The binder, an antibody Fv, covers a mostly helical surface where leucines and aromatic rings lie among charged and polar side chains. This surface belongs to a Burkholderiaceae GlxA family transcriptional regulator with an amidase domain, and the sequence shown may be only one domain.

Target: MIAIQQYMLDNLAVEHTLASLAERAHMSARNMTRLFSKECGIRPTLFLNNARIDAARRYLESTDLPLRDIARWCGFDGTDGLRRTFQRRLQINPADYRSRFRSADSPDRRQDVVAHAR

Starting design: VH: QVQLVQSGSELKKPGASVKVSCKASGYDIEFDFTHWVRQAPGQGLEWMGWIIAKRNKQTYADDFKGRFVFSLDTSVSTAYLQISSLKAEDTAVYYCARSRRIGLPTDYWGQGTLVTVSS VL: DIVMTQSPLSLPVTPGEPASISCKSSQSLQQSFGSYADLAWYLQKPGQSPQLLIYWASNRASGVPDRFSGSGSGTDFTLKISRVEAEDVGVYYCKQDADQYAFGQGTKLEIK

This is the structural model for those sequences.
């Protein structure tokens, strides 16, 4: 399952389904999901969502890229998908996250927000 | 095949300017980060910053804010480093490198460009 | 800004013997929602540009021999070479990718 994790992390913007990941792993979707959950501790879909959120946070902190481009490059369903995920997982919209956590801000400040959201 | 080819060495006097080019092939430079890295003679590697093609947005490390300007021309798949008001301490090899997205490592590097600044 | 500290700075080895290089960061390099660390290892052979060996602390880059391995998490990381070969000479750098990227000082590996 390490190879499937690496593939998802290298290809965040690609559409990944349980079927497509299982095909890449040369096994059934049910068996791939079981082994992935056993080895990783979380389902493949949650792993992918976590990786996309982490990438989007770093783009917001370190670049001036428009939300539309960040959503596309991280594999969200448009800016609405990005906003929904940020509200659900971090309780802050992406624009407010950016204004608060630009890369000139302390890394400790970023950790404080993530700690609350978990 | 991903490849970054840099312009040739430069010999400059203090106060002059230099522009180093980095031509990318085998990938779409528009969607990747292009990093610049300095290595002074006998010294280690220093990250200078990056540029991303969308709107030519740059980020500079603190020590490189000012005289160092990154630019990018996607029509010819080429990144540029311009250094103005050259000083003797700017003598170094300058590398370009790419990363596929933020947080991924620099996986391909140019061959380096030696810039020598002497009176 | 995250300070990267390598040890040793000079590493003479006999061919065929193992080698180990330490890299420590002033702050954690772990991703907040991920299980990986933003730590890479590079080799700069004499007269060449740097080449990527390891990323995310333990993932070998394409084409890198399996005698190279990386380990560690948080602030403490290690690069190991199980059997040093003559082609492995050069300067090894760790690099953090977590905040405004920074290299360690380098470790010069030499054949003694």
């Amino acid at each position: 399952m390490i190879a499937i994790q690496q593939y998802m992390l290298d290809n965040l913007a690609v559409e990944h389904t349980l079927a497509s990941l299982a095909e890449r792993a040369h096994m059934s979707a049910r068996n791939m999901t079981r082994l992935f959950s056993k080895e990783c501790g979380i389902r493949p879909t949650l792993f992918l969502n976590n990786a996309r959120i982490d990438a989007a946070r770093r783009y917001l902190e370190s670049t001036d890229l428009p939300l539309r481009d960040i959503a596309r490059w991280c594999g969200f369903d448009g800016t609405d998908g990005l906003r929904r995920t940020f509200q659900r997982r971090l309780q802050i919209n992406p624009a407010d996250y950016r204004s608060r956590f630009r890369s000139a801000d302390s890394p400790d400040r970023r950790q404080d927000v993530v700690a609350h959201a978990r | 095949q991903v490849q970054l080819v840099q312009s040739g060495s430069e010999l400059k006097k203090p106060g002059a300017s230099v522009k180093v080019s980095c031509k990318a092939s085998g990938y779409d430079i528009e969607f990747d980060f292009t990093h610049w890295v300095r290595q002074a003679p006998g010294q280690g590697l220093e990250w200078m910053g990056w540029i991303i093609a969308k709107r030519n947005k740059q980020t500079y490390a603190d020590d490189f804010k000012g005289r160092f300007v990154f630019s990018l021309d996607t029509s010819v798949s080429t990144a540029y480093l311009q250094i103005s008001s050259l000083k003797a301490e700017d003598t170094a090899v300058y590398y370009c490198a790419r990363s596929r997205r933020i947080g991924l490592p620099t996986d391909y590097w140019g061959q380096g460009t030696l810039v020598t600044v002497s009176s | 800004d995250i300070v990267m500290t390598q040890s040793p700075l000079s590493l003479p080895v006999t061919p065929g013997e193992p080698a180990s290089i330490s890299c420590k960061s002033s702050q954690s390099l772990q991703q907040s929602f991920g299980s990986y660390a933003d730590l890479a290892w590079y080799l700069q052979k004499p007269g060449q540009s740097p080449q990527l060996l390891i990323y995310w602390a333990s993932n070998r880059a394409s084409g890198v021999p399996d005698r190279f391995s990386g380990s560690g998490s948080g602030t403490d990381f290690t690069l190991k070479i199980s059997r040093v070969e003559a082609e492995d000479v050069g300067v090894y750098y760790c690099k953090q990718d977590a905040d405004q990227y920074a290299f360690g000082q380098g470790t010069k590996l030499e054949i003694k």

All structures and outcomes here are a model's predictions, plausible but untested by experiment. Numbering runs sequentially along each chain, and residues without a chain label are the target's. Each variant is built on and compared with the reference, the best design so far.

## Variant 1

Heavy-chain R101, in CDR-H3, hydrogen-bonds to the L9 backbone and rests against L12. What does R101->W do?

Prediction: The variant is expected to be a weaker binder. The model cannot place it reliably, perhaps because a rigid ring cannot reproduce arginine's flexible reach.

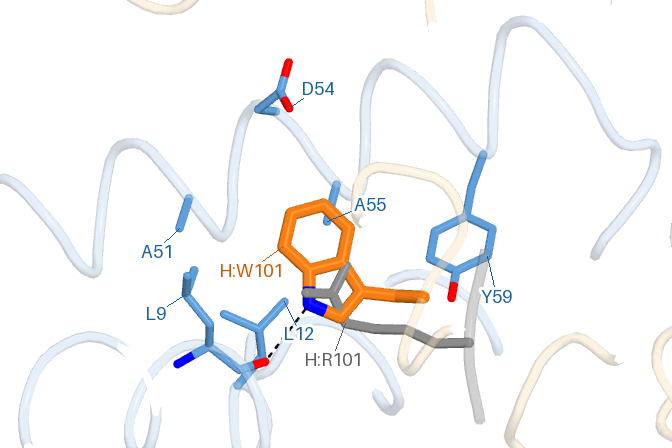
Heavy-chain R101->W near target L9 and L12, with the old side chain gray, the new one orange and target residues blue. These views use one predicted model apiece and draw its polar contacts as dashes; some don't hold up in repeat predictions, and the text doesn't count them.

## Variant 2

Light-chain D99, in CDR-L3, grazes S103 and R110. How does D99->L fare?

Prediction: Binding is expected to stay about the same, and the reference stands. Leucine meets D105, while light-chain F33 loses its backbone hydrogen bond to D54. This position seems peripheral.

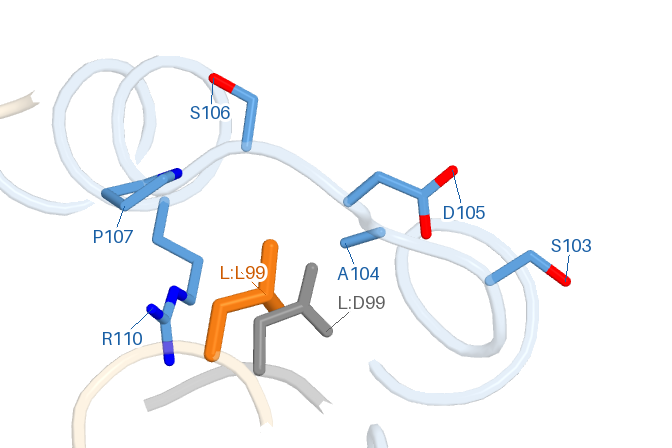
Light-chain D99->L near target S103, D105 and R110.

## Variant 3

What if heavy-chain R101->E reverses the charge beside L9 and L12?

Prediction: It is predicted to bind worse, with no dependable pose. Glutamate is shorter and cannot donate a hydrogen bond. With tryptophan also falling short, arginine's length and polar tip probably both matter.

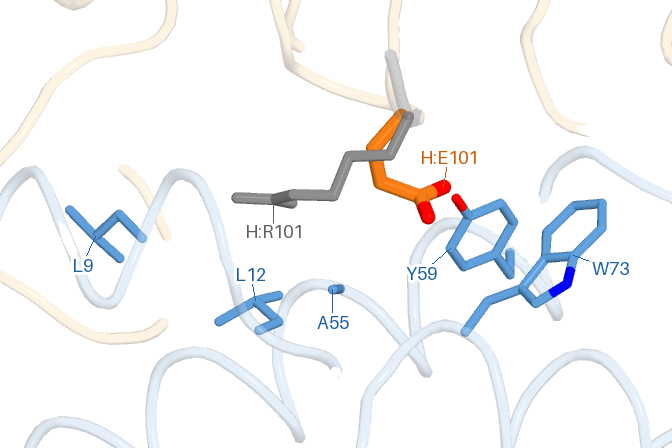
Heavy-chain R101->E laid onto the reference pose, near target L9 and L12.

## Variant 4

Heavy-chain I52 lies against L65 and W73. Light-chain F33 nestles among N50, I53, D54, L90 and V114, its backbone bonded to D54. What follows from heavy-chain I52->M with light-chain F33->E?

Prediction: A far weaker binder is expected, and its placement is uncertain. A negative charge plausibly suits neither the hydrophobic neighbors nor D54, though the methionine may also contribute.

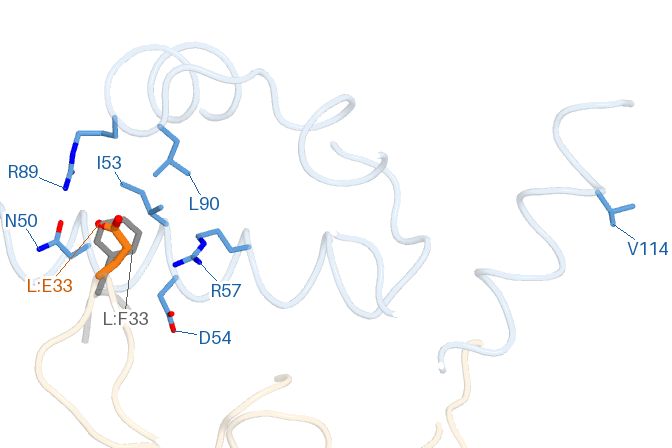
Light-chain F33->E near target I53, D54, L90 and V114.

## Variant 5

Heavy-chain W50, in CDR-H2, leans on S62. What happens with W50->G?

Prediction: The variant is predicted to bind worse, and no convincing pose emerges. Removing the large ring may leave a gap or loosen the neighboring binder loops.

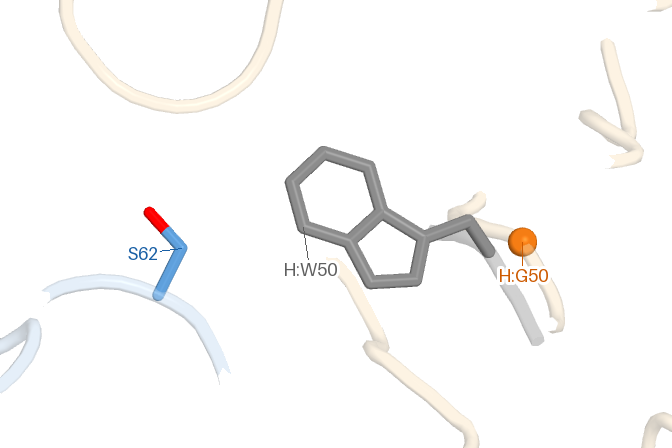
Heavy-chain W50->G near target S62.

## Variant 6

Heavy-chain F33 sits against Y59 and T63, and light-chain S32 against V114. How do heavy-chain F33->Y and light-chain S32->M fare together?

Prediction: Much worse binding is predicted, without a reliable pose. Either the added hydroxyl or the longer methionine could crowd the interface.

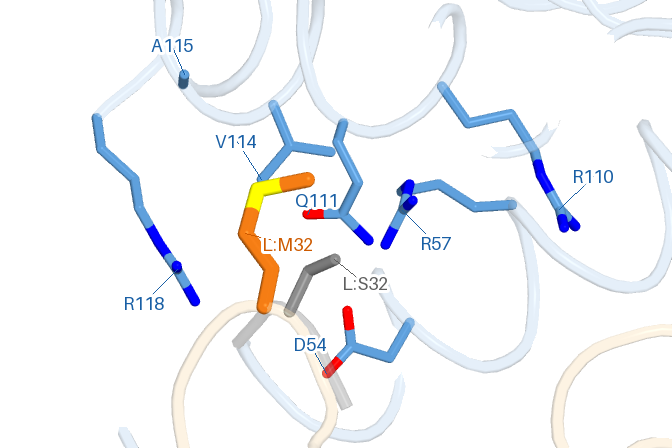
Light-chain S32->M laid onto the reference pose, near target D54, R57 and V114.

## Variant 7

Heavy-chain G103, in CDR-H3, only brushes R58. What does G103->F do?

Prediction: This variant is expected to be a stronger binder and becomes the reference. The ring settles against L12, A55 and Y59, probably filling hydrophobic space that glycine leaves empty. Heavy-chain I102 gains a backbone hydrogen bond to R58, while heavy-chain R101 trades L9 and L12 for W73.

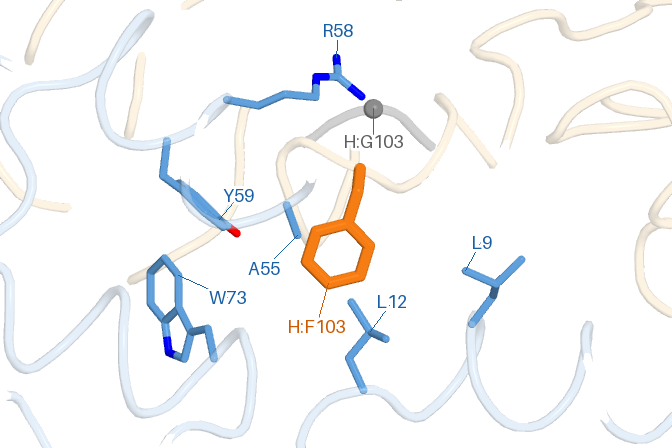
Heavy-chain G103->F near target L12, A55 and Y59.

## Variant 8

Heavy-chain F103 touches L12, A55 and Y59, while light-chain Y55 and N59 hydrogen-bond to D10 and Q6, respectively. What comes of heavy-chain F103->L with light-chain Y55->H and N59->L?

Prediction: The combination is predicted to bind worse. The pose shifts, heavy-chain L103 lies against D54, A55 and R58, and both new light-chain residues only skim the target. Losing the ring or those two hydrogen bonds may outweigh new bonds formed by CDR-L1.

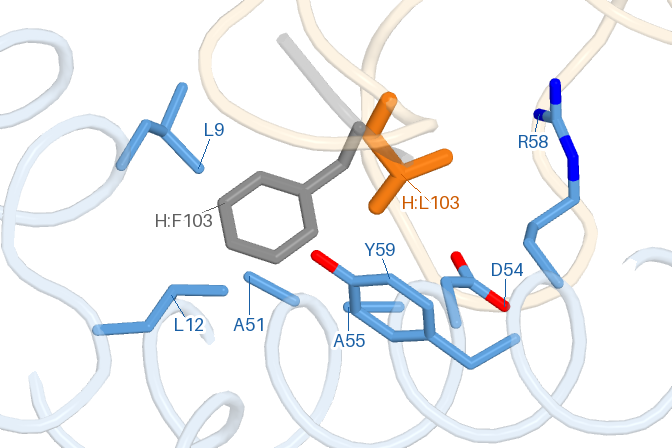
Heavy-chain F103->L near target D54, A55 and R58.

## Variant 9

Heavy-chain F33 contacts Y59 and T63, and light-chain F33 contacts N50, I53, D54 and L90. What about heavy-chain F33->Y with light-chain F33->N?

Prediction: A much weaker binder is expected, with no trustworthy pose. Small, polar asparagine probably covers I53 and L90 poorly, but the tyrosine is also a suspect.

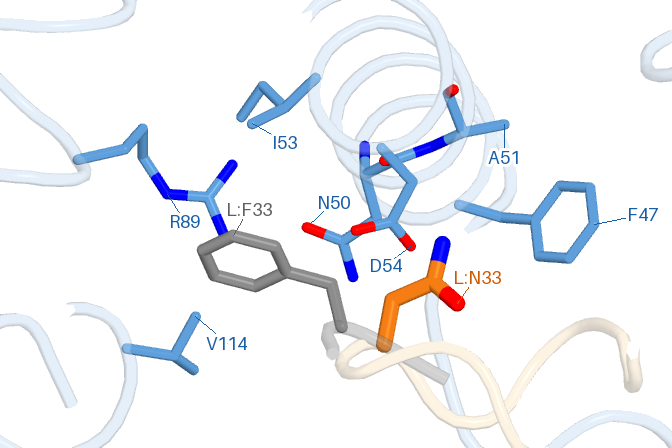
Light-chain F33->N laid onto the reference pose, near target N50, I53 and D54.

## Variant 10

Heavy-chain F31 rests on W73, heavy-chain L104 grazes D10, and light-chain G34 grazes D54. How do heavy-chain F31->K and L104->Y fare with light-chain G34->T?

Prediction: The variant is predicted to bind better, and all three changes carry forward. In a shifted pose, lysine keeps the W73 contact, tyrosine hydrogen-bonds to D10, and threonine brushes A51. Heavy-chain R101 returns to L9 and L12. The new bond to D10 may help, but no change is tested alone.

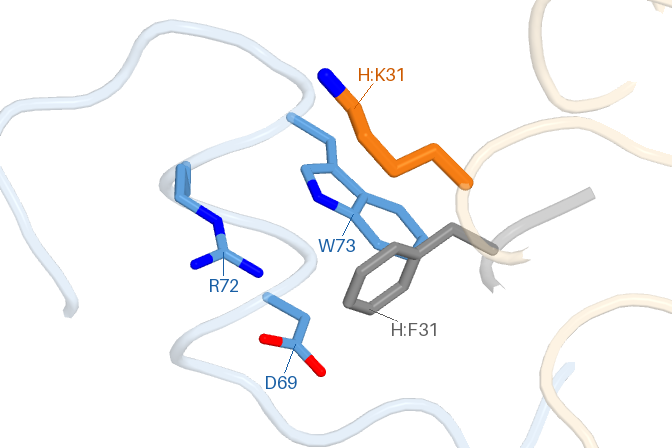
Heavy-chain F31->K near target D69, R72 and W73.

## Variant 11

Heavy-chain F33 meets Y59 and T63, while heavy-chain R101 bonds to the L9 backbone and touches L12 and Y59. What results from F33->Y with R101->G?

Prediction: It is predicted to bind far worse, and the model cannot settle on a pose. Glycine cannot supply arginine's side-chain contacts. Heavy-chain F33->Y now features in three large predicted losses, though always with another change.

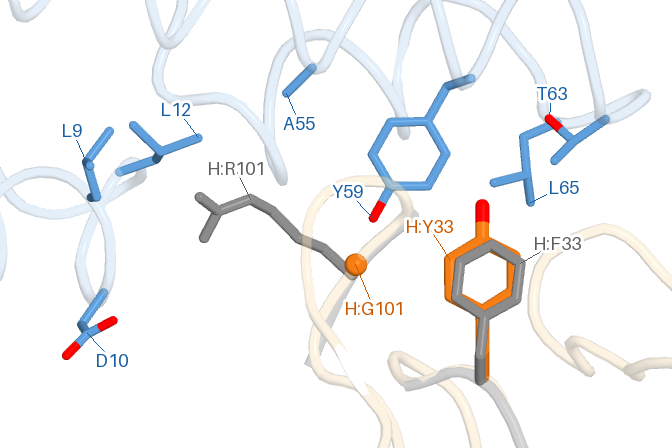
Heavy-chain R101->G and F33->Y laid onto the reference pose, near target L9, L12, Y59 and T63.

## Variant 12

Light-chain Y55, in the framework, now lightly touches Q6 and D10, and light-chain D97 brushes R58. What do Y55->Q and D97->T do together?

Prediction: The variant is expected to be a far weaker binder. Glutamine hydrogen-bonds to Q6, and threonine still brushes R58. Heavy-chain Y104 switches its hydrogen bond from D10 to the L9 backbone, which heavy-chain R101 releases. This rearrangement, or the lost negative charge near R58, may be responsible.

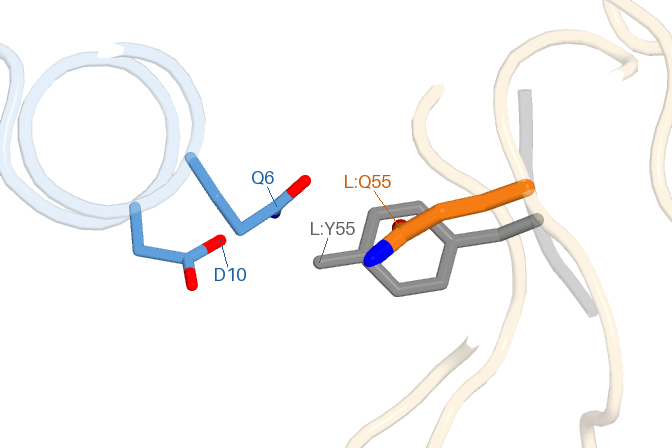
Light-chain Y55->Q near target Q6 and D10.

## Variant 13

Heavy-chain K31 lies on W73. Light-chain Y36 hydrogen-bonds to Q5 and covers L9 and F47. How does heavy-chain K31->V with light-chain Y36->Q turn out?

Prediction: Far worse binding is predicted. Valine keeps W73, and glutamine keeps Q5 and L9 but loses F47. The missing aromatic contact or lysine's charge could matter, yet so small a difference in contacts hardly explains the drop.

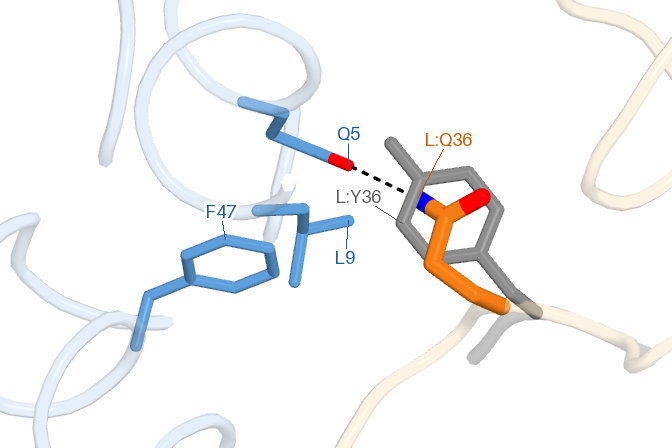
Light-chain Y36->Q near target Q5, L9 and F47.

## Variant 14

Neither light-chain A37 nor light-chain A98 touches the target steadily. What do A37->Q and A98->Y bring?

Prediction: A stronger binder is expected, and it becomes the reference. Glutamine makes no steady contact, and tyrosine just reaches R58 and Q111. Light-chain F33 regains a backbone bond to D54 and light-chain Y36 presses on Q5, although heavy-chain R55 nears the like-charged R68. The benefit may be indirect, through loop shape.

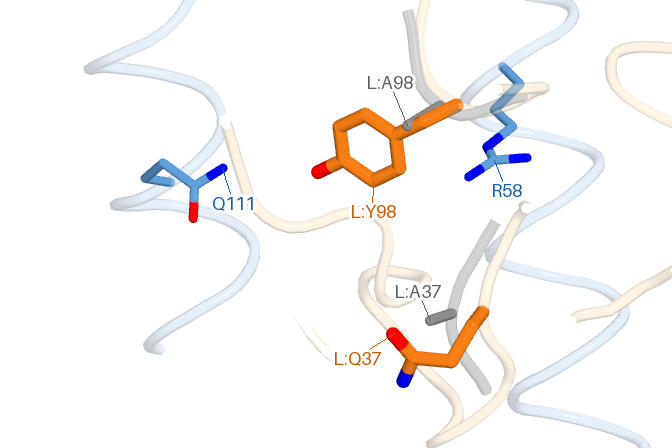
Light-chain A98->Y and A37->Q, with target R58 and Q111.

## What this target wants

Variant 14 is the best design and is predicted to bind far better than the start. It carries heavy-chain F31->K, G103->F and L104->Y, and light-chain G34->T, A37->Q and A98->Y.

Final design: VH: QVQLVQSGSELKKPGASVKVSCKASGYDIEKDFTHWVRQAPGQGLEWMGWIIAKRNKQTYADDFKGRFVFSLDTSVSTAYLQISSLKAEDTAVYYCARSRRIFYPTDYWGQGTLVTVSS VL: DIVMTQSPLSLPVTPGEPASISCKSSQSLQQSFTSYQDLAWYLQKPGQSPQLLIYWASNRASGVPDRFSGSGSGTDFTLKISRVEAEDVGVYYCKQDYDQYAFGQGTKLEIK

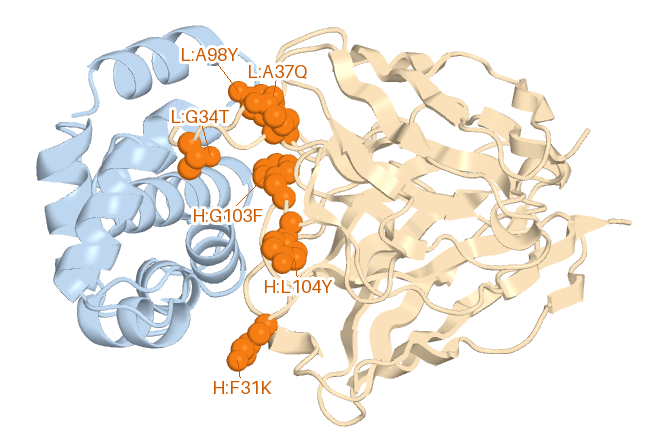
The whole final complex, with the target pale blue, the binder pale orange and side chains that differ from the start as orange spheres.

The predictions favor a CDR-H3 with a long hydrogen-bond donor and hydrophobic bulk. Heavy-chain R101 reaches the L9 backbone, heavy-chain I102 covers R58 and Y59, and heavy-chain F103, the only gain tested alone, ends up against R58.

With less certainty, they favor aromatic rings at light-chain F33 against I53 and L90, light-chain Y36 against L9 and F47, and heavy-chain F33 against Y59 and T63. Polar partners complete the modelled interface: heavy-chain Y104 and light-chain Y55 bond to D10, light-chain N59 bonds to Q6, and light-chain D38 forms a salt bridge with R58.

The predictions argue against replacing heavy-chain R101 or stripping the ring from heavy-chain W50. Combined changes also caution against tyrosine at heavy-chain 33 and against nonaromatic polar replacements for light-chain F33, Y36 and Y55.